The target, a nucleoside diphosphate kinase regulator from Rhodospirillales: MNTTPSQGQLPAITLTDTVQERLSELAAAAGDRLPELAEFLERELDRACVVPDDALPPSTVTIGSRVTFVDCDTRQRHTVTLVWPVEEDAMRYRLSIMTPVGAALVGLHTGQSIGWKTRMGAWRRLKVESVR

The starting antibody Fv: VH: EVKLHQSGAELVNPGASVKISCKAPGYIFDNFLAEWVKQRPGHGLEWIGEIDVADGSTNYNEKFKDKATFTADTSSNTAYMQLSSLTSDDSAVYYCAKGFLYYWGQGTTVTVSS VL: DIELTQSPSSMYASLGERVTITCKASQDIGNLINWFQQKPGKSPKTLIYHAKYLLDGVPSRFSGSGSGQDYSLIISSLEFEDMGIYYCLQGKSLPETFGGGTKLELK

A model of the two together, with the target as the first chain:
Amino acid sequence: MNTTPSQGQLPAITLTDTVQERLSELAAAAGDRLPELAEFLERELDRACVVPDDALPPSTVTIGSRVTFVDCDTRQRHTVTLVWPVEEDAMRYRLSIMTPVGAALVGLHTGQSIGWKTRMGAWRRLKVESVR
Amino acid sequence: EVKLHQSGAELVNPGASVKISCKAPGYIFDNFLAEWVKQRPGHGLEWIGEIDVADGSTNYNEKFKDKATFTADTSSNTAYMQLSSLTSDDSAVYYCAKGFLYYWGQGTTVTVSS
Amino acid sequence: DIELTQSPSSMYASLGERVTITCKASQDIGNLINWFQQKPGKSPKTLIYHAKYLLDGVPSRFSGSGSGQDYSLIISSLEFEDMGIYYCLQGKSLPETFGGGTKLELK
Repeated sequence: MNTTPSQGQLPAITLTDTVQERLSELAAAAGDRLPELAEFLERELDRACVVPDDALPPSTVTIGSRVTFVDCDTRQRHTVTLVWPVEEDAMRYRLSIMTPVGAALVGLHTGQSIGWKTRMGAWRRLKVESVR
Repeated sequence: EVKLHQSGAELVNPGASVKISCKAPGYIFDNFLAEWVKQRPGHGLEWIGEIDVADGSTNYNEKFKDKATFTADTSSNTAYMQLSSLTSDDSAVYYCAKGFLYYWGQGTTVTVSS
Repeated sequence: DIELTQSPSSMYASLGERVTITCKASQDIGNLINWFQQKPGKSPKTLIYHAKYLLDGVPSRFSGSGSGQDYSLIISSLEFEDMGIYYCLQGKSLPETFGGGTKLELK
């Protein structure tokens, strides 16, 4: 049974040209190895509004953003910096875009919510509180 | 910088097995797709396969399907590779890596005695 | 399996020289190629991912180019610390496969 949230309820997302291009390459590389993440990313890339790098709306999550979000099930707040995989650093809370949470966050703006799959395989929801 | 920590060098008898560990720093949102690579002296690099530490799913290079077995411990963010039925051809340095081979461990030398 | 043919297998070069190492894939790999440097007794160090993107901390004298089946690693002005063995790797199709390596030595 697929527990993925309804696809007709996905929030609108906005990506820059650079993020769209590089994330497409990463999703292709992940295809056979991380099929669920690759499929999720391909859906996000297909539906995203793509803008020039200097035209991204304020408070939109992109690479380099410091994001505070709430896990809607546990009510815990988390703050991470969204980075490319080659820049990840768990000790400094630099979260790779090629993770379930990182992929779910990119392109969201403050106030939006989306579902994501935890390490244990459960579906949860997160809500973006702030983007800096 | 991601630092992967592998278990130490092994000197083993022919026909034995050895188990190599690879630990990555953990974070609750992190993914660890651990990859294993073999390098023999004077030879190139060979990709052995990979394991997703979160759910235990694996992909093996067909060449190593009967030689290597991957396991993982999610709580410690540690991947393991067991090499079985060791011969002199298995003497090599074995690397673990993360992030589609962006980050490499320090390597584990396995020496199969005569 | 996708085969990578790396050239040359070894070379000598002088400090300050421009060095080019090539990697040819047996089929189109869509820029899903990485380049590594390995120094004696050390683990590989990734320099470039997906044909052209430098990892943090890699000197800007390194660059990557190519498309389709044909890719190159370029060192614009060779430094002493650049000596070692260079490998390409394709990530388009499993199993991932490496080129045979290029040993770069000071002339």

Binder residues carry the prefix H: (heavy chain) or L: (light chain), and target residues have none. Numbering is sequential along each chain. All structures and binding changes were computed predictions, not measurements.

The site included a helical stretch from Arg22 to Arg33, ringed at Arg33 by H:Glu35, H:Glu50 and L:Glu96. A loop from Pro85 to Tyr93 met the third heavy-chain binding loop, CDR-H3. Nearby, a largely hydrophobic patch around Phe69 and Trp116 faced CDR-H1.

When H:Phe29Met/H:Tyr102Trp was introduced into the starting design, predicted binding declined sharply. H:Phe29 had nestled against Phe69, His78, Leu95, Val101 and Trp116, while H:Tyr102 had rested on Pro85 and Val86. The variant could not be placed reliably. Methionine may have fitted the patch less well than a flat ring, or tryptophan may have been too bulky.

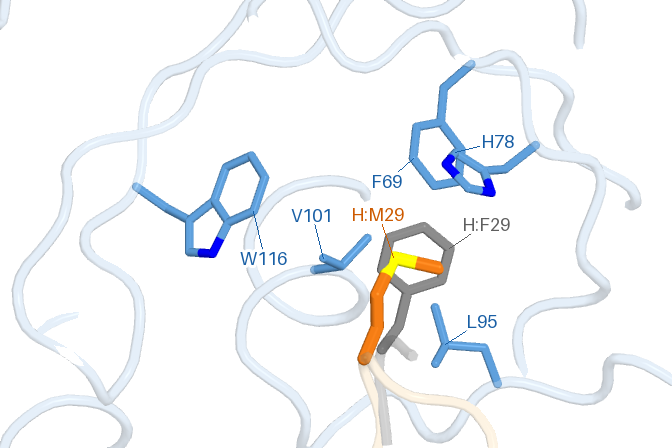
H:Phe29Met beside Phe69, His78, Leu95, Val101 and Trp116, with the old side chain gray, the new one orange and target residues blue. Throughout, dashed lines are the polar contacts of just the one model drawn; only those that persist from model to model count as bonds in the text.

On a quick pass, H:Glu35Ser/L:Leu94Tyr seemed to hurt modelled binding badly, leaving no dependable pose. Both original residues had served Arg33, the glutamate through a salt bridge and the leucine through packing. Serine cannot balance an arginine's charge, and tyrosine may have crowded it.

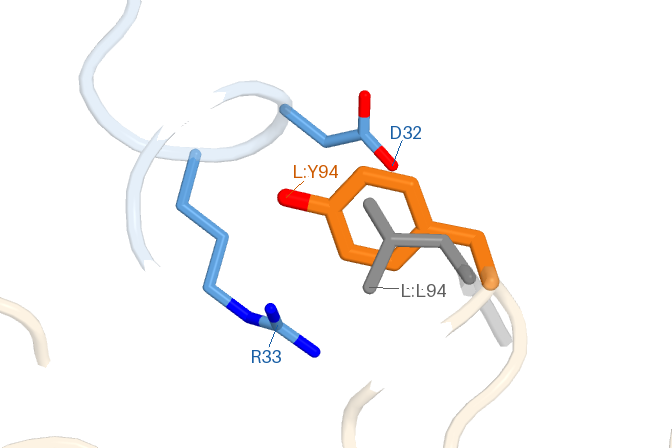
L:Leu94Tyr with Asp32 and Arg33.

Predicted engagement by the H:Glu35Val/L:Leu55Val/L:Gly91Arg/L:Leu94Asn variant waned greatly, and its position was uncertain. The same partners of Arg33 were replaced, and the leucine touching Val86 was shortened. L:Gly91 had made no lasting contact, but an arginine there may have repelled Arg33.

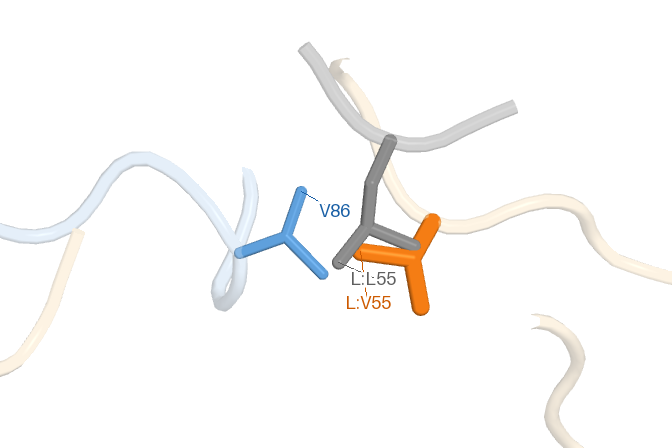
L:Leu55Val next to Val86.

For H:Asn31Lys/L:Leu32Ile/L:Tyr49Arg/L:Tyr53Arg, the computed binding outlook was strongly negative. H:Asn31 had grazed Thr99 and Pro100, and L:Leu32 had lain against Ala29. L:Tyr49 had hydrogen-bonded to Arg22 and touched Val86, while L:Tyr53 had packed against Arg22. No trustworthy pose emerged, perhaps partly because the new arginines were unwelcome beside Arg22.

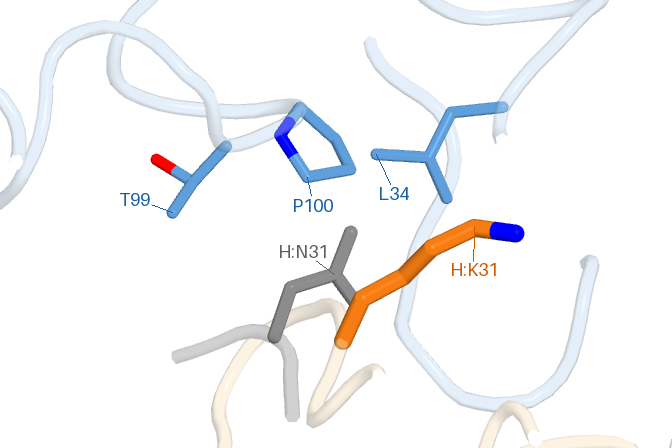
H:Asn31Lys, laid onto the earlier design's pose, with Leu34, Thr99 and Pro100.

With H:Asn31Ser alone, predicted binding fell steeply, and the complex lost its defined arrangement. The asparagine's faint contacts did not explain this. Since both serine and lysine appeared in much poorer variants, asparagine may have helped to shape CDR-H1.

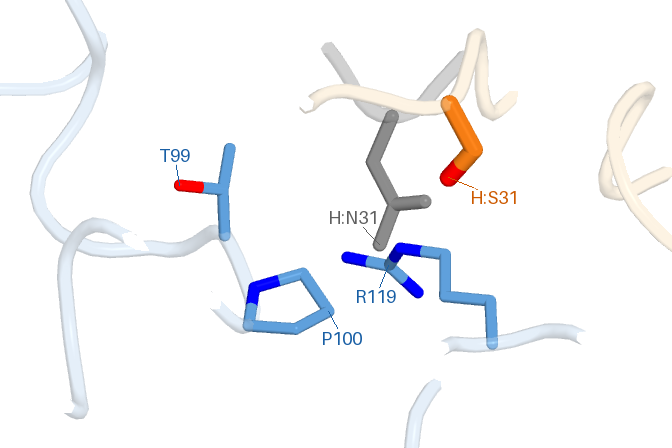
H:Asn31Ser near Thr99, Pro100 and Arg119.

L:Lys52Gln seemed to hurt modelled binding, though less drastically. The lysine had just brushed Glu21, whereas glutamine kept no contact. A loose attraction between opposite charges may have been lost, so the starting design remained in place.

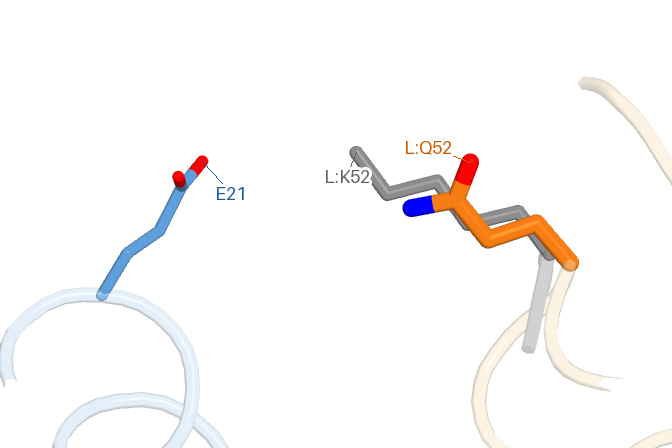
L:Lys52Gln with Glu21.

Predicted engagement by the H:Gly99Thr variant intensified. Glycine had made no persistent contact from this CDR-H3 position, but threonine packed against Pro85 and hydrogen-bonded to Glu88. Its methyl and hydroxyl groups appeared to suit a spot with both nonpolar and acidic neighbours. This became the best design so far.

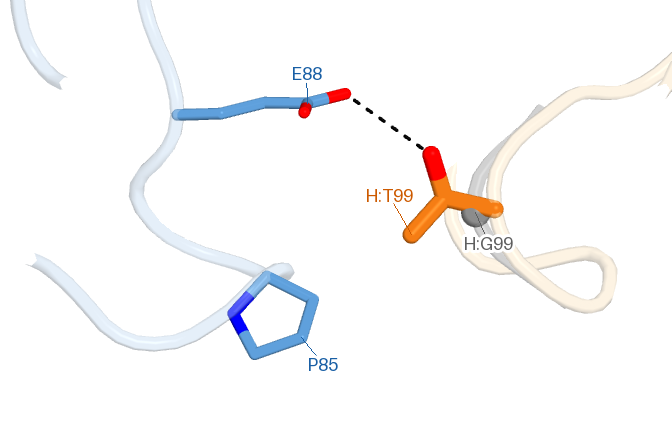
H:Gly99Thr with Pro85 and Glu88.

The computed outlook for H:Tyr27Leu/H:Glu50Asp, made on that design, was negative. Leucine kept the tyrosine's contacts with Ala90, Tyr93 and Leu95 but missed Val80. Aspartate still touched Arg33 but lost the salt bridge, probably because it was too short. H:Phe100 gained Ala29, but H:Thr99 lost its hold on Pro85 and Glu88, and H:Tyr103 its hydrogen bond to Pro85. The pair was discarded.

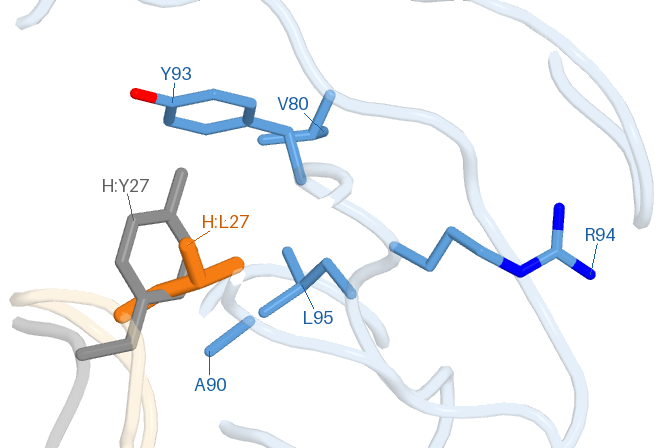
H:Tyr27Leu among Val80, Ala90, Tyr93, Arg94 and Leu95.

When H:Glu50Gly/H:Asn59Met/H:Phe100Tyr/H:Tyr103Thr entered the best design so far, predicted binding dropped severely, with no credible pose. H:Glu50 had paired with Arg33, and H:Asn59 had skimmed Asp32 and Arg33. H:Phe100 had packed against Ala30, Arg33 and Leu34, and H:Tyr103 had hydrogen-bonded to the backbone from Pro85 to Glu87. The lost salt bridge was one plausible cause among several.

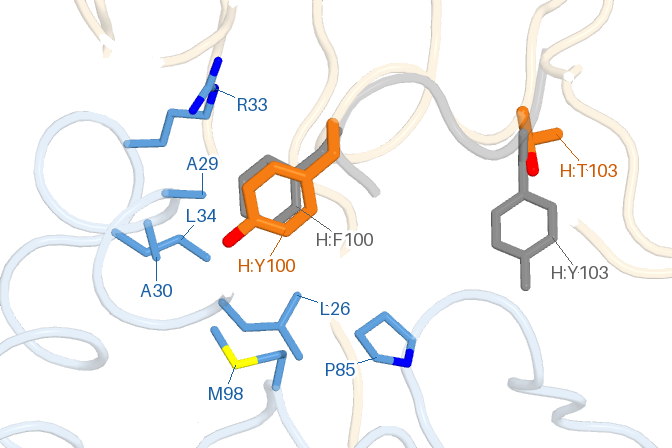
H:Phe100Tyr and H:Tyr103Thr with Leu26, Ala29, Ala30, Arg33, Leu34, Pro85 and Met98.

At first look, H:Phe29Ile/H:Glu35Ser/H:Glu50Lys/H:Tyr102Met seemed to hurt modelled binding greatly, and the variant found no settled position. It removed the rings facing the hydrophobic patch and Pro85 and Val86. It also took away both heavy-chain salt bridges to Arg33 and substituted a lysine that probably repelled the arginine.

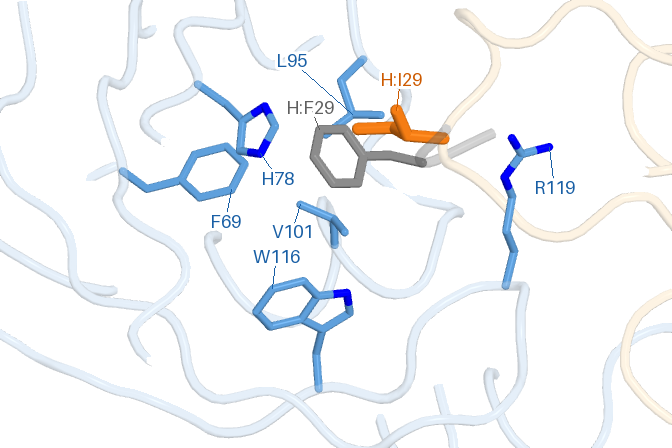
H:Phe29Ile with Phe69, His78, Leu95, Val101, Trp116 and Arg119.

Predicted engagement by the H:Ala54Ser/L:Leu32Glu variant waned markedly. Serine packed against Arg119, which alanine had hardly reached. Glutamate kept the leucine's contact with Ala29 but lost Ala28, and packing by other residues on Leu26, Ala30 and Arg33 also disappeared. A negative charge beside two alanines and near Glu25 was the likelier culprit, though it was not tested alone.

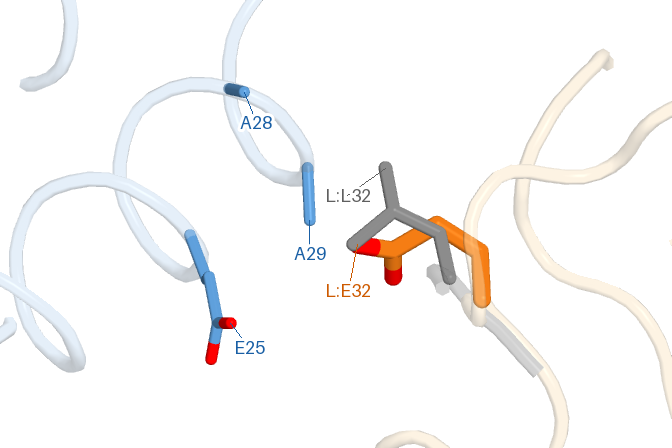
L:Leu32Glu beside Glu25, Ala28 and Ala29.

For H:Phe100Met, the computed binding outlook was negative. The ring had sat against Ala30, Arg33 and Leu34, whereas methionine only grazed Ala29 and Arg33. L:His50 also lost its packing on Glu25. A flexible chain apparently filled this space less well than phenylalanine.

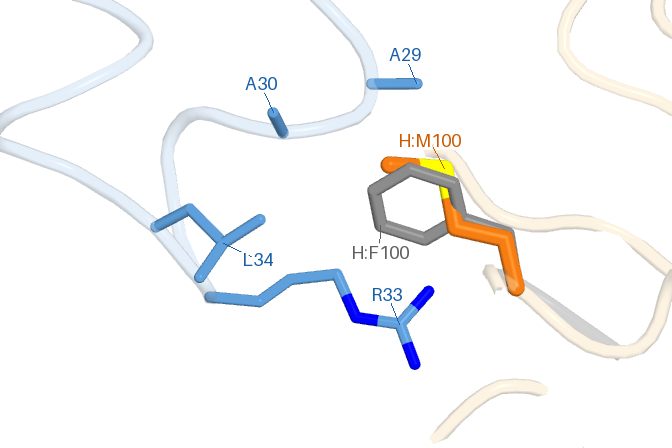
H:Phe100Met with Ala29, Ala30, Arg33 and Leu34.

When H:Asp30Thr/H:Tyr103Lys was introduced into the H:Gly99Thr design, predicted binding improved. The aspartate had been close to the like-charged Glu88, while neutral threonine lightly touched that residue and its surroundings. Lysine kept none of the tyrosine's contacts, and H:Glu1, H:Val2 and H:Thr99 also lost some with the target's loop. However, H:Phe100 gained packing on Ala29 and Pro85 and a backbone hydrogen bond with Val86. Relief of repulsion may have outweighed the losses, though neither substitution was isolated. Both were carried forward.

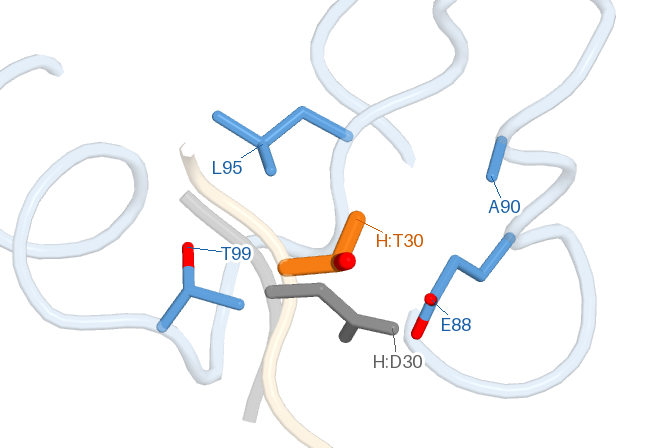
H:Asp30Thr with Glu88, Ala90, Leu95 and Thr99.

Added to that design, H:Asp55Ser/H:Lys103Tyr/L:Tyr49Gly/L:Gly91Ser seemed to help modelled binding. The restored tyrosine hydrogen-bonded to the backbone of Pro85 and Val86 and packed against Glu88. H:Glu1, H:Val2 and H:Thr99 recovered their contacts, while H:Phe100 let go of Ala30, Pro85 and Val86. L:Gly49 gave up the hydrogen bond to Arg22, L:Ser91 brushed Ala29 and Arg33, and H:Ser55, like the aspartate before it, made no stable contact. The tyrosine's return was a plausible source of the gain, but the credit could not be divided.

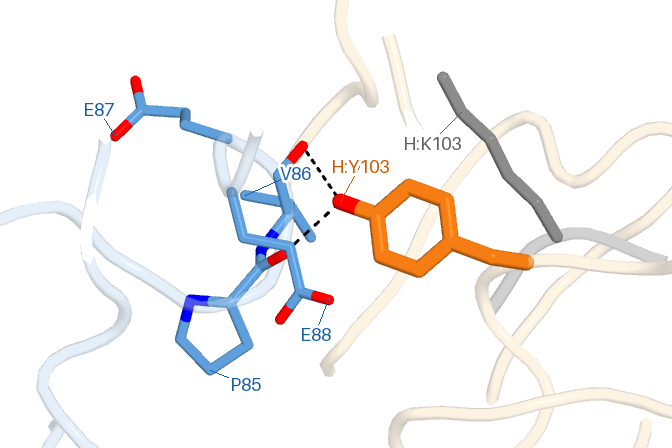
H:Lys103Tyr with Pro85, Val86, Glu87 and Glu88.

This variant was the best overall, with a confidently modelled interface and far better predicted binding than the start. It carried H:Asp30Thr/H:Asp55Ser/H:Gly99Thr/L:Tyr49Gly/L:Gly91Ser.

The final sequence: VH: EVKLHQSGAELVNPGASVKISCKAPGYIFTNFLAEWVKQRPGHGLEWIGEIDVASGSTNYNEKFKDKATFTADTSSNTAYMQLSSLTSDDSAVYYCAKTFLYYWGQGTTVTVSS VL: DIELTQSPSSMYASLGERVTITCKASQDIGNLINWFQQKPGKSPKTLIGHAKYLLDGVPSRFSGSGSGQDYSLIISSLEFEDMGIYYCLQSKSLPETFGGGTKLELK

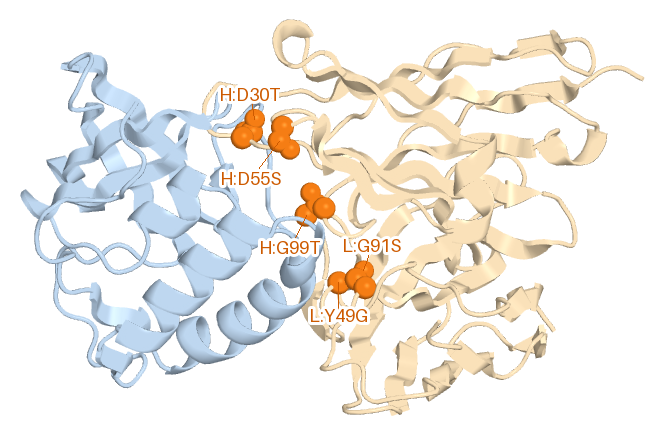
The final complex, with the target pale blue, the binder pale orange and side chains that differ from the start as orange spheres.

Overall, the predictions favored an acidic surround for Arg33, made of H:Glu35, H:Glu50 and L:Glu96, with L:Leu94 packed alongside. They favored H:Phe29 in the hydrophobic patch, and H:Phe100 and L:Leu32 against the helix. The loop from Pro85 to Tyr93 was best served by tyrosines at H:27, H:102 and H:103, the salt-bridging H:Lys98, and threonines at H:30 and H:99. Single substitutions directly supported H:Thr99, H:Phe100, H:Asn31 and L:Lys52, while the other preferences rested on combined changes or contacts alone. The predictions argued against shortening or neutralizing the acids around Arg33, trading the phenylalanines for aliphatic chains, and placing like charges near Arg22, Glu25, Arg33 or Glu88.